# Side-chain preferences of a nanobody designed against an archaeal Sm-like protein

The surface covered by the binder combined an exposed β-strand with a neighbouring hydrophobic patch, formed in part by a helix near the target's N-terminus. The target was a putative snRNP Sm-like protein from Archaea, and the binder was a nanobody (VHH) of 119 residues. All structures and effects described here were computed, and none was measured by experiment.

Target sequence: METGKKPLSFLFKNINSNVKIRLKNDTEYRGVLVKCDNYMNLILDNATEYNSNELVADYGSVFIRGNNIIFISFE

Starting binder sequence: EVQLVESGGGLVQPGGSLTLSCAASGSIAGIDLIAWYRQAPGKKRELVAGIFKSGILIYMDSVKGRFTISRDNAKNSVYLQMNSLRAEDTAVYYCAADEIVGDEDVDYWGQGTLVTVSS

The predicted pose of the binder on its target:
Amino acid sequence: METGKKPLSFLFKNINSNVKIRLKNDTEYRGVLVKCDNYMNLILDNATEYNSNELVADYGSVFIRGNNIIFISFE
Amino acid sequence: EVQLVESGGGLVQPGGSLTLSCAASGSIAGIDLIAWYRQAPGKKRELVAGIFKSGILIYMDSVKGRFTISRDNAKNSVYLQMNSLRAEDTAVYYCAADEIVGDEDVDYWGQGTLVTVSS
């Protein structure tokens, strides 16, 4: 990546960290952040879905659109 | 150039609440990330909560559910509501603005406001 506007360097600094992603529909994904872009679209590995703090489903890799995100929490 | 002034720190009992305010000298609407950081004695400075230009929020996991960040672009202000405070929340809290969330340091820092949580 050459010099110029970097997408959200805080997120890049947290690649390979465990994160919790809360979406507008109140679904929460938990997994390892492996990729992000300038629009806060994310890819998580080892992703699991939670509702009301209860495990609902276990996925592998998950793509999350940035426009669906309410908040992200780290470690 | 934007100047940031924090206020609202103080001494509070465990379980108590405080609201921190960060007043900016200019517009904050275009700033990529405005955040609260904290630094406890002997520890490195860490991000506590932030609000991206897009409106997406970010929280340190240990404060999620207890702290709430918000902003008022018309007043050029950002707030951190801190509830259910614990001794480990004791730190100097800094307001920071990162005009480009890149590989450089935070663009603007406040002077800090001390929060002490002690019985």

Residues were numbered sequentially along each chain, not by an antibody scheme. In the starting complex, binder residues Leu57, Tyr59 and Asp61 formed backbone hydrogen bonds along the target strand from Ile70 to Phe74. Beside this pairing, binder Leu47, Phe52, Ile56 and Ile58 covered a patch that included target Leu8, Phe10 and Met40. Each variant was made from the best design so far, termed the parent, and was compared with it.

## CDR2 along the target strand

Following Tyr59→Leu, the binder was predicted to bind about as strongly as before, and the parent was kept. Leucine gave up the tyrosine's contact with target Phe71 and the pose shifted, but the backbone hydrogen bonds to target Ile72 and Phe74 remained. The aromatic ring therefore appeared dispensable.

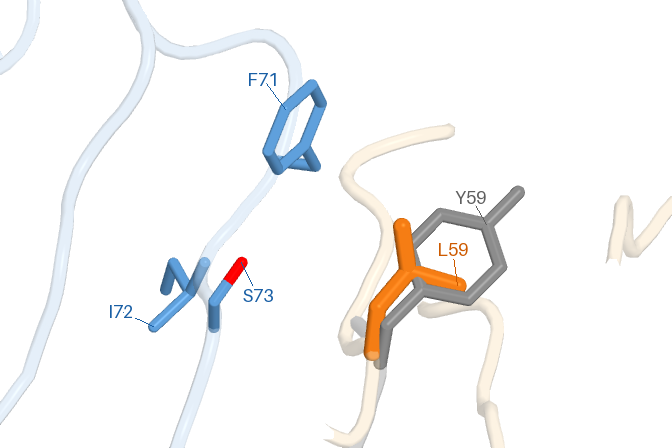
Tyr59→Leu is shown with the old side chain in gray, the new one in orange, and target Phe71, Ile72 and Ser73 in blue. Each close-up shows one of several predicted models, with close polar atoms joined by dashes; a bond that most other predictions lack is treated as absent in the text.

For Ile58→Met, predicted binding stayed about level, and the change was not carried forward. Methionine lay against target Phe10 and Phe74, as isoleucine had. A flexible nonpolar chain could apparently serve the same aromatic surface without improving the fit.

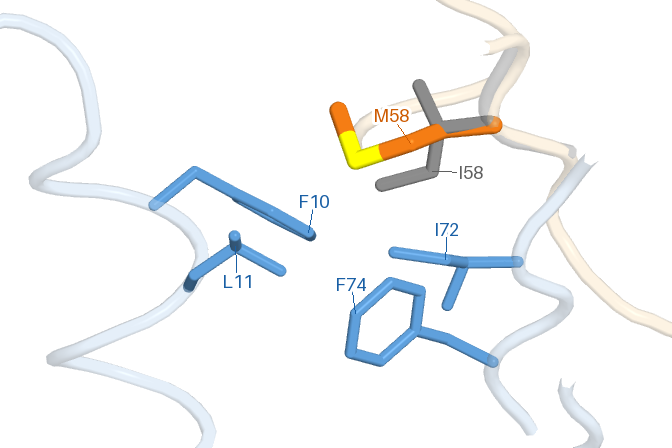
Ile58→Met is shown beside target Phe10, Leu11, Ile72 and Phe74.

Phe52→Leu, applied to the parent, yielded a binder predicted to be roughly equivalent, so phenylalanine stayed. The ring had touched target Leu8 and Met40, whereas the smaller leucine reached only Met40. In this parent, the contact with Leu8 seemed to contribute little.

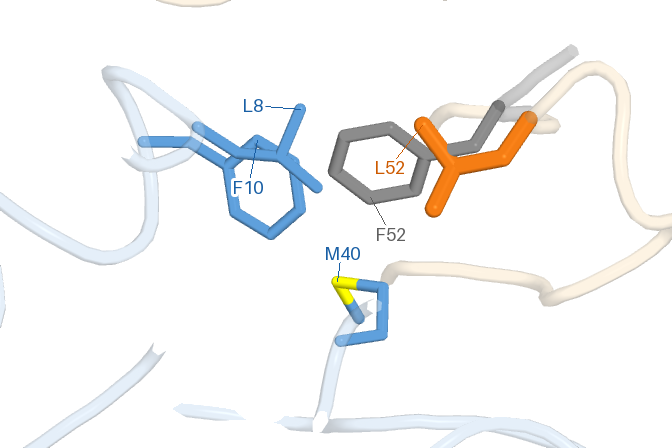
Phe52→Leu is shown with target Leu8, Phe10 and Met40.

For Ile58→Phe, the computed verdict on binding was strongly unfavorable. Isoleucine had rested against target Phe10 and Phe74, but the variant could not be placed reliably on the target, leaving no new contacts to interpret. Since methionine had been tolerated, a rigid ring was plausibly too bulky for a position so close to the paired backbones.

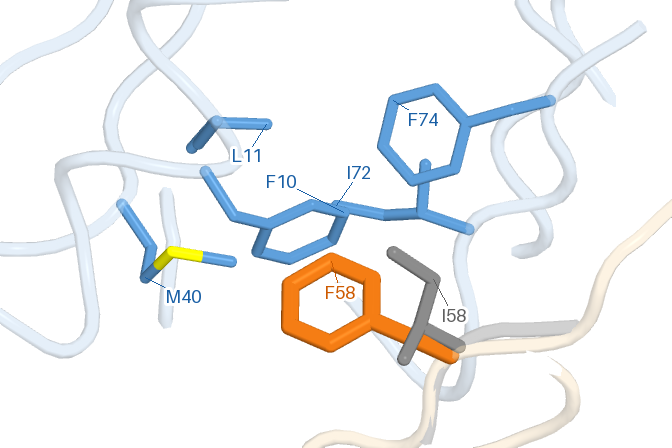
Ile58→Phe is shown among target Phe10, Leu11, Met40, Ile72 and Phe74.

## CDR3 and CDR1 near the target's N-terminus

Introducing Asp105→Glu into CDR3 greatly increased predicted affinity, and this variant became the parent. Aspartate had made no consistent contact. Glutamate lay against target Leu8 and Ser9 and hydrogen-bonded to both the backbone and the side chain of Ser9. As the charge was unchanged, the additional methylene probably brought the carboxylate within reach of these partners. Packing also spread elsewhere, with binder Asp32, Leu33 and Phe52 meeting target Leu8, Phe10 and Leu11, respectively.

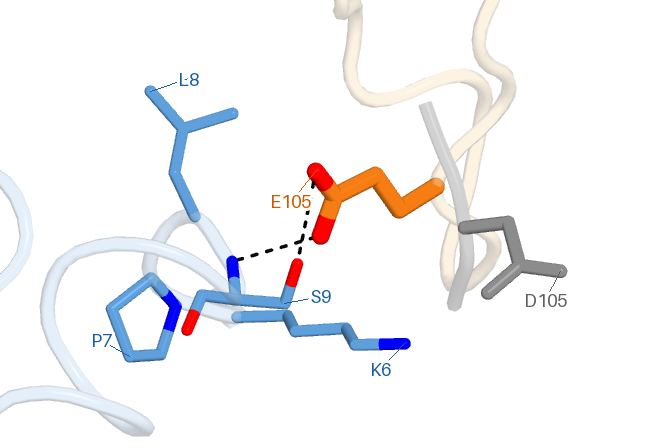
Asp105→Glu is shown near target Lys6, Pro7, Leu8 and Ser9, with the old binder superimposed on the new pose.

Following Glu105→Asn, the binder was predicted to bind more weakly than its new parent. Asparagine still hydrogen-bonded to the side chain of target Ser9, but lost the bond to its backbone and the packing against Leu8 and Ser9. A shorter, neutral amide seemed able to do only part of the glutamate's work.

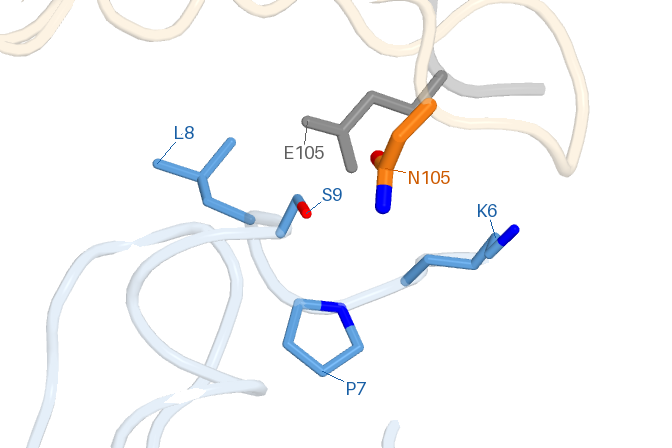
Glu105→Asn is shown alongside the target segment from Lys6 to Ser9.

With Asp32→Phe in CDR1, predicted binding fell sharply. The ring settled against target Pro7, whereas aspartate had touched Leu8. Binder Phe52 also lost target Leu11, and binder Glu105 lost its packing and side-chain hydrogen bond with target Ser9. The larger residue may have disturbed the seating of this whole target segment.

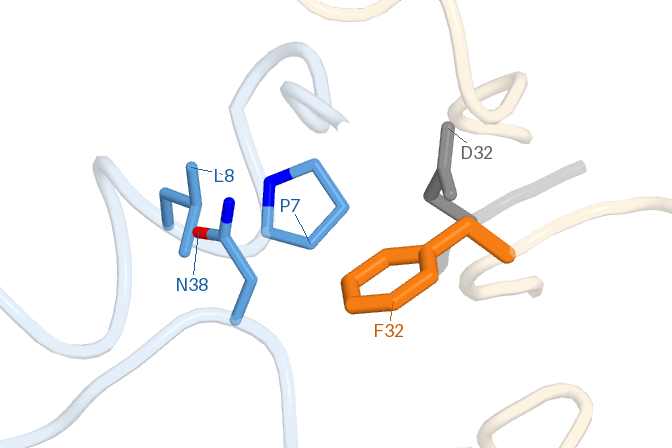
Asp32→Phe is shown with target Pro7, Leu8 and Asn38.

Asp32→Pro, applied to the same parent, yielded a binder predicted to be looser. Proline preserved the contact with target Leu8, but binder Leu33 parted from target Phe10, while binder Ile56 gained a contact with target Gly66. Proline restricts the backbone and lacks an amide hydrogen, so an altered CDR1 conformation was a possible cause. Aspartate was retained.

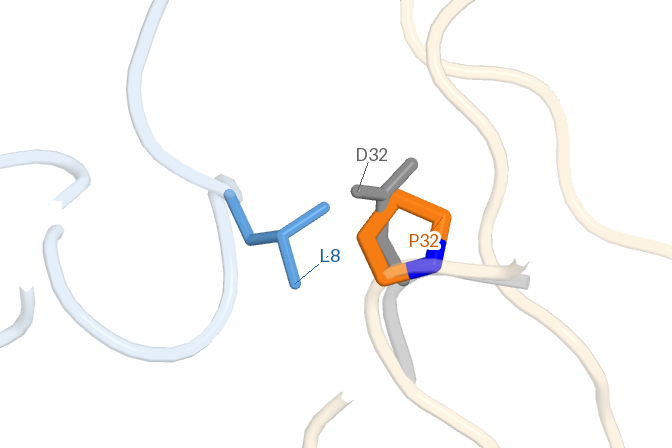
Asp32→Pro is shown next to target Leu8.

In the case of Glu105→Leu, the prediction for binding was strongly unfavorable. Leucine still touched target Ser9, but its side chain could form no hydrogen bonds and no longer met Leu8. Binder Leu33 also lost target Phe10. Nonpolar contact was apparently a poor substitute for a polar partner to the serine.

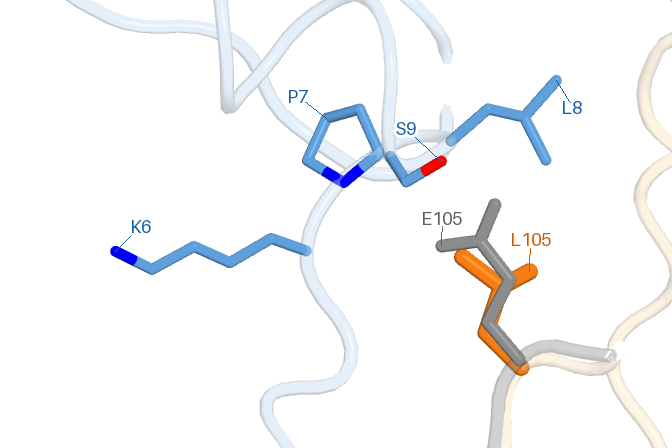
Glu105→Leu is shown with target Lys6, Pro7, Leu8 and Ser9.

Introducing Asp98→Ile into CDR3 increased predicted affinity, and the change was carried forward together with Glu105. Both residues only grazed target Leu8. Elsewhere, binder Leu33 lost its contact with target Phe10, and binder Lys64 no longer lay near the like charge of target Arg22. These contacts did not clearly explain the gain, although removing a carboxylate from beside a hydrophobic residue may have helped.

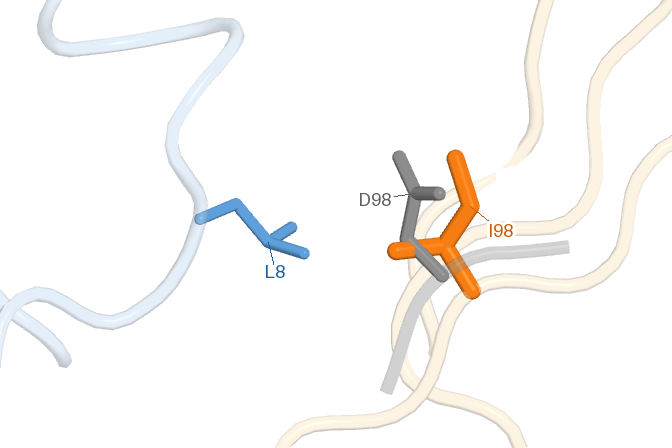
Asp98→Ile is shown beside target Leu8.

## The paired strand and the interface rim

Following Tyr59→Trp, the binder was expected to hold the target more weakly. In this parent, tyrosine contributed only backbone hydrogen bonds to target Ile72 and Phe74. Tryptophan kept these and added contact with target Phe71, while binder Asp61 gained a hydrogen bond to target Ser73. Binder Lys64, however, again approached target Arg22. That repulsion or the bulk of the indole may have outweighed the additions, but the contacts left the cause uncertain.

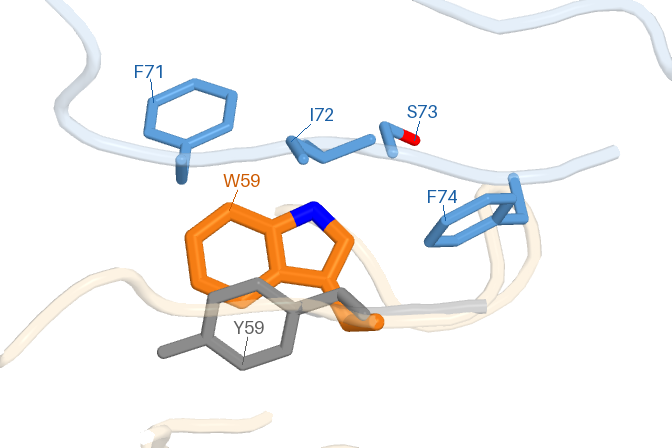
Tyr59→Trp is shown against the target strand from Phe71 to Phe74.

With Ile56→Phe, predicted binding dropped steeply. Isoleucine had nestled among target Met40, Ile69 and Ile72, whereas the variant gave no trustworthy model of the complex. As at binder position 58, the likeliest inference was that an aromatic ring did not fit beside the strand pairing, despite the hydrophobic surroundings.

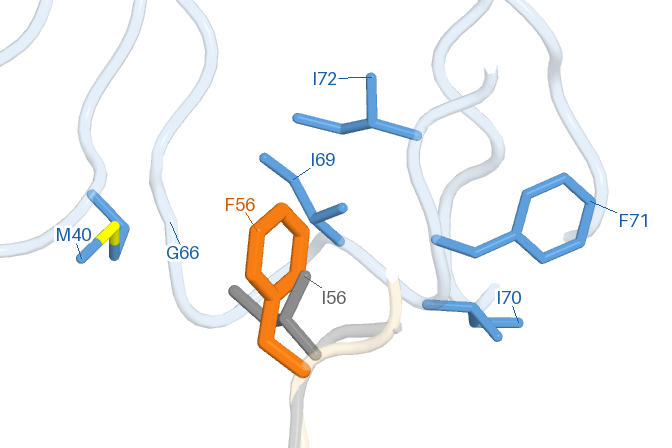
Ile56→Phe is shown with target Met40, Gly66 and Ile69 through Ile72.

Asp103→Asn, applied to CDR3, yielded a binder with about the parent's predicted affinity and was not adopted. Aspartate had only brushed target Gly4, and asparagine made similarly marginal contact with Gly4 and Lys6. Binder Lys53 came near the like charge of target Lys5 without evident net cost. The negative charge at this peripheral position seemed unimportant.

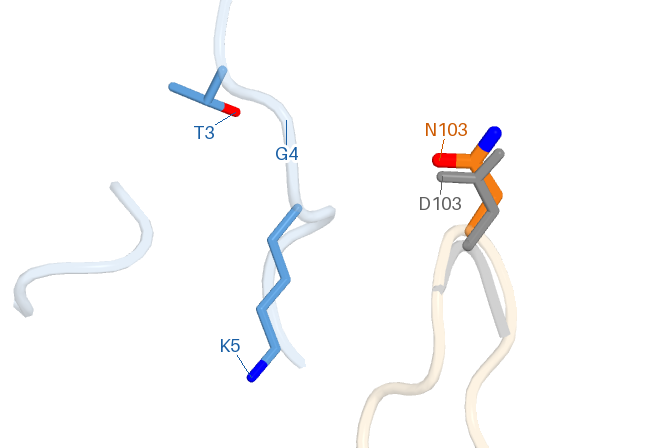
Asp103→Asn is shown near target Thr3, Gly4 and Lys5.

For Tyr59→Asn, the computed verdict on binding was neutral, and tyrosine was kept. Asparagine preserved the backbone bonds to target Ile72 and Phe74, touched Phe71 and hydrogen-bonded to Ser73. Binder Lys64 gained a salt bridge to target Glu28 but also neared target Arg22, effects that may have offset each other. Like the leucine variant, this suggested that position 59 acted mainly through its backbone.

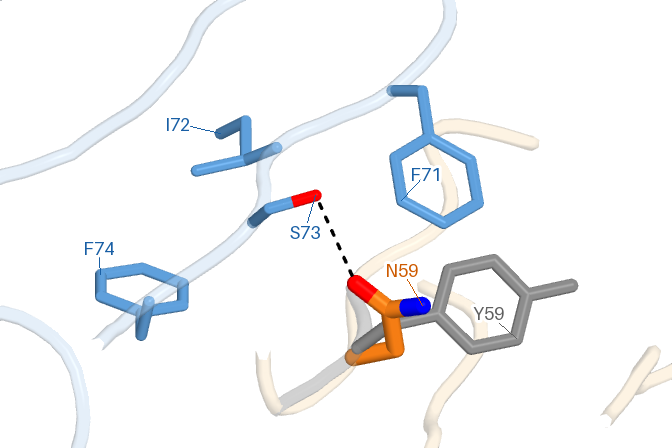
Tyr59→Asn is shown with target Phe71, Ile72, Ser73 and Phe74.

## The hydrophobic patch and its borders

Introducing Ile58→Leu increased predicted affinity, and the variant became the parent. Isoleucine had contacted target Phe10 and Ile72 in the preceding design, and leucine kept both while also reaching Phe74. Because the two residues are isomers, the gain probably reflected shape. Branching one carbon farther from the backbone may have filled the site better than flexible methionine or bulky phenylalanine, although those were tested in an earlier parent.

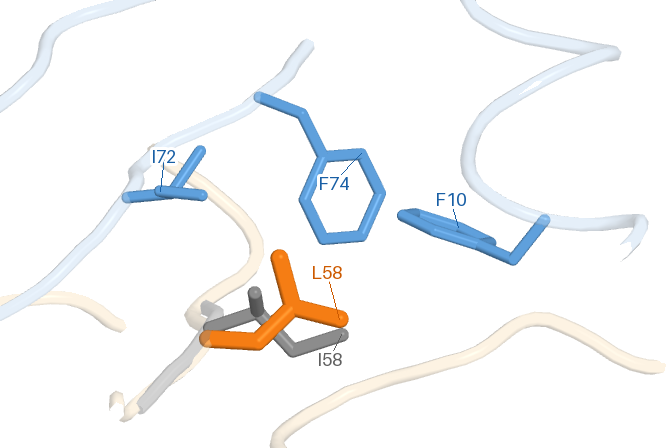
Ile58→Leu is shown among target Phe10, Ile72 and Phe74.

Following Leu33→Asp in CDR1, the binder was predicted to bind far more weakly. Leucine had made only glancing contact with target Leu8, as aspartate did with Pro7 and Leu8. The losses lay nearby: binder Asp32 and Ile100 both left target Leu8, and binder Glu105 lost its bond to the backbone of target Ser9. Leu33 may thus have supported the surrounding loops, a role poorly suited to a small, charged residue.

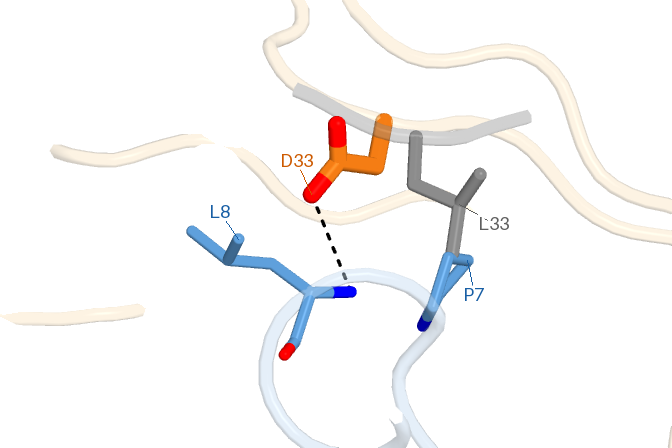
Leu33→Asp is shown beside target Pro7 and Leu8.

With Ile56→Pro, predicted binding went down. Proline kept contact with target Met40 and Ile69 but lost Ile72. Binder Asp32 gained a salt bridge to target Lys5, which also came near binder Lys53, and binder Ile100 met target Lys6. These rearrangements apparently did not offset the reduced packing, or the constraint proline may have imposed next to the paired strand.

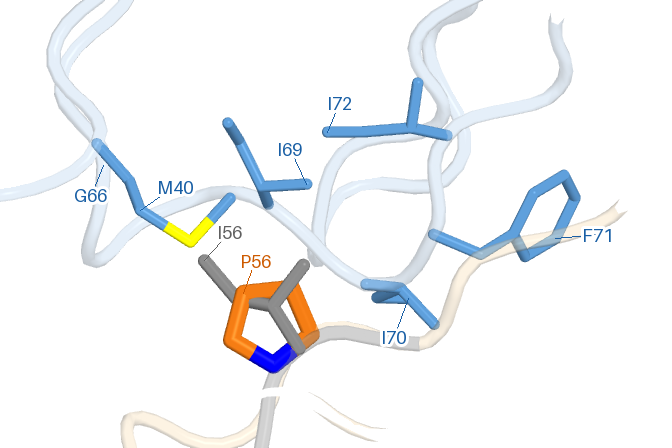
Ile56→Pro is shown near target Met40, Gly66 and Ile69 through Ile72.

Glu105→Tyr, applied to the parent, yielded a binder modelled as much looser. The glutamate's hydrogen bonds and packing with target Ser9 disappeared, and tyrosine found no stable contact in their place. Binder Asp32 also lost target Leu8. Although tyrosine carries a hydroxyl, its large ring presumably could not position that group where the carboxylate had been.

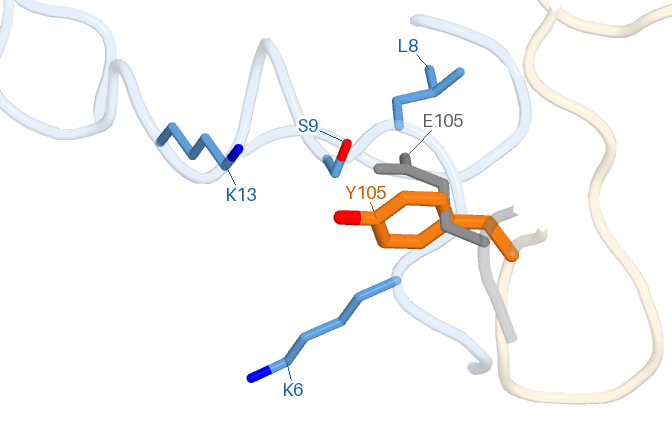
Glu105→Tyr is shown with target Lys6, Leu8, Ser9 and Lys13.

In the case of Ile56→Ala, the prediction for binding was unfavorable. Alanine touched target Ile69 and Ile70 but no longer reached Met40 or Ile72. Binder Phe52, Met60 and Asp61 gained contacts with target Ile72, Phe10 and Ser73, respectively, while binder Asp32, Leu47 and Leu57 lost theirs with target Leu8, Phe74 and Phe71. A methyl group was probably too small to fill the site, even after this adjustment.

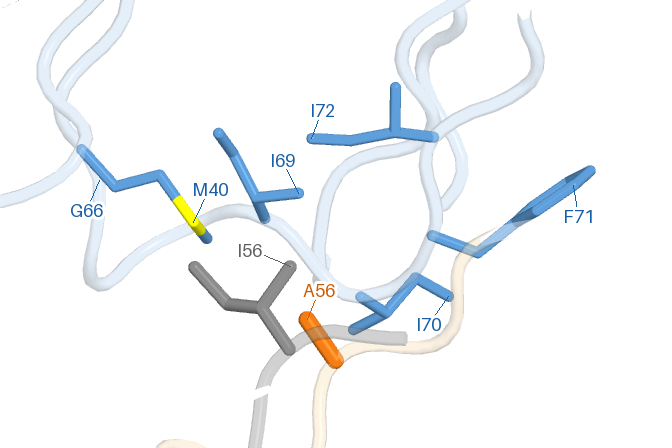
Ile56→Ala is shown alongside target Met40, Gly66 and Ile69 through Ile72.

## The interface as a whole

The best design overall carried Ile58→Leu + Asp98→Ile + Asp105→Glu. It was predicted to bind far better than the starting nanobody, and its interface was modelled with confidence.

Final binder sequence: EVQLVESGGGLVQPGGSLTLSCAASGSIAGIDLIAWYRQAPGKKRELVAGIFKSGILLYMDSVKGRFTISRDNAKNSVYLQMNSLRAEDTAVYYCAAIEIVGDEEVDYWGQGTLVTVSS

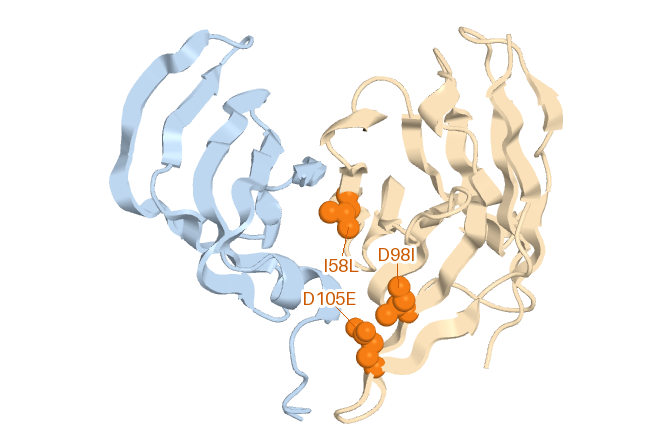
The whole final complex is shown with the target in pale blue, the binder in pale orange and the side chains that differ from the start as orange spheres.

The predictions favored a binder that paired its backbone, at positions 57, 59 and 61, with the target strand from Ile70 to Phe74 and placed medium-sized aliphatic side chains beside it. Isoleucine was preferred at binder position 56, against target Met40, Ile69 and Ile72, and leucine at position 58, against target Phe10, Ile72 and Phe74. Near the target's N-terminus, the predictions favored glutamate at binder position 105 to hydrogen-bond with target Ser9, and nonpolar residues over aspartate at binder positions 33 and 98, close to target Leu8.

Other binder positions allowed some latitude: 52 accepted leucine, 59 leucine or asparagine, and 103 asparagine. The predictions weighed against phenylalanine at 32, 56 or 58, tryptophan at 59, proline at 32 or 56, alanine at 56, and every shorter, nonpolar or aromatic alternative tried at 105.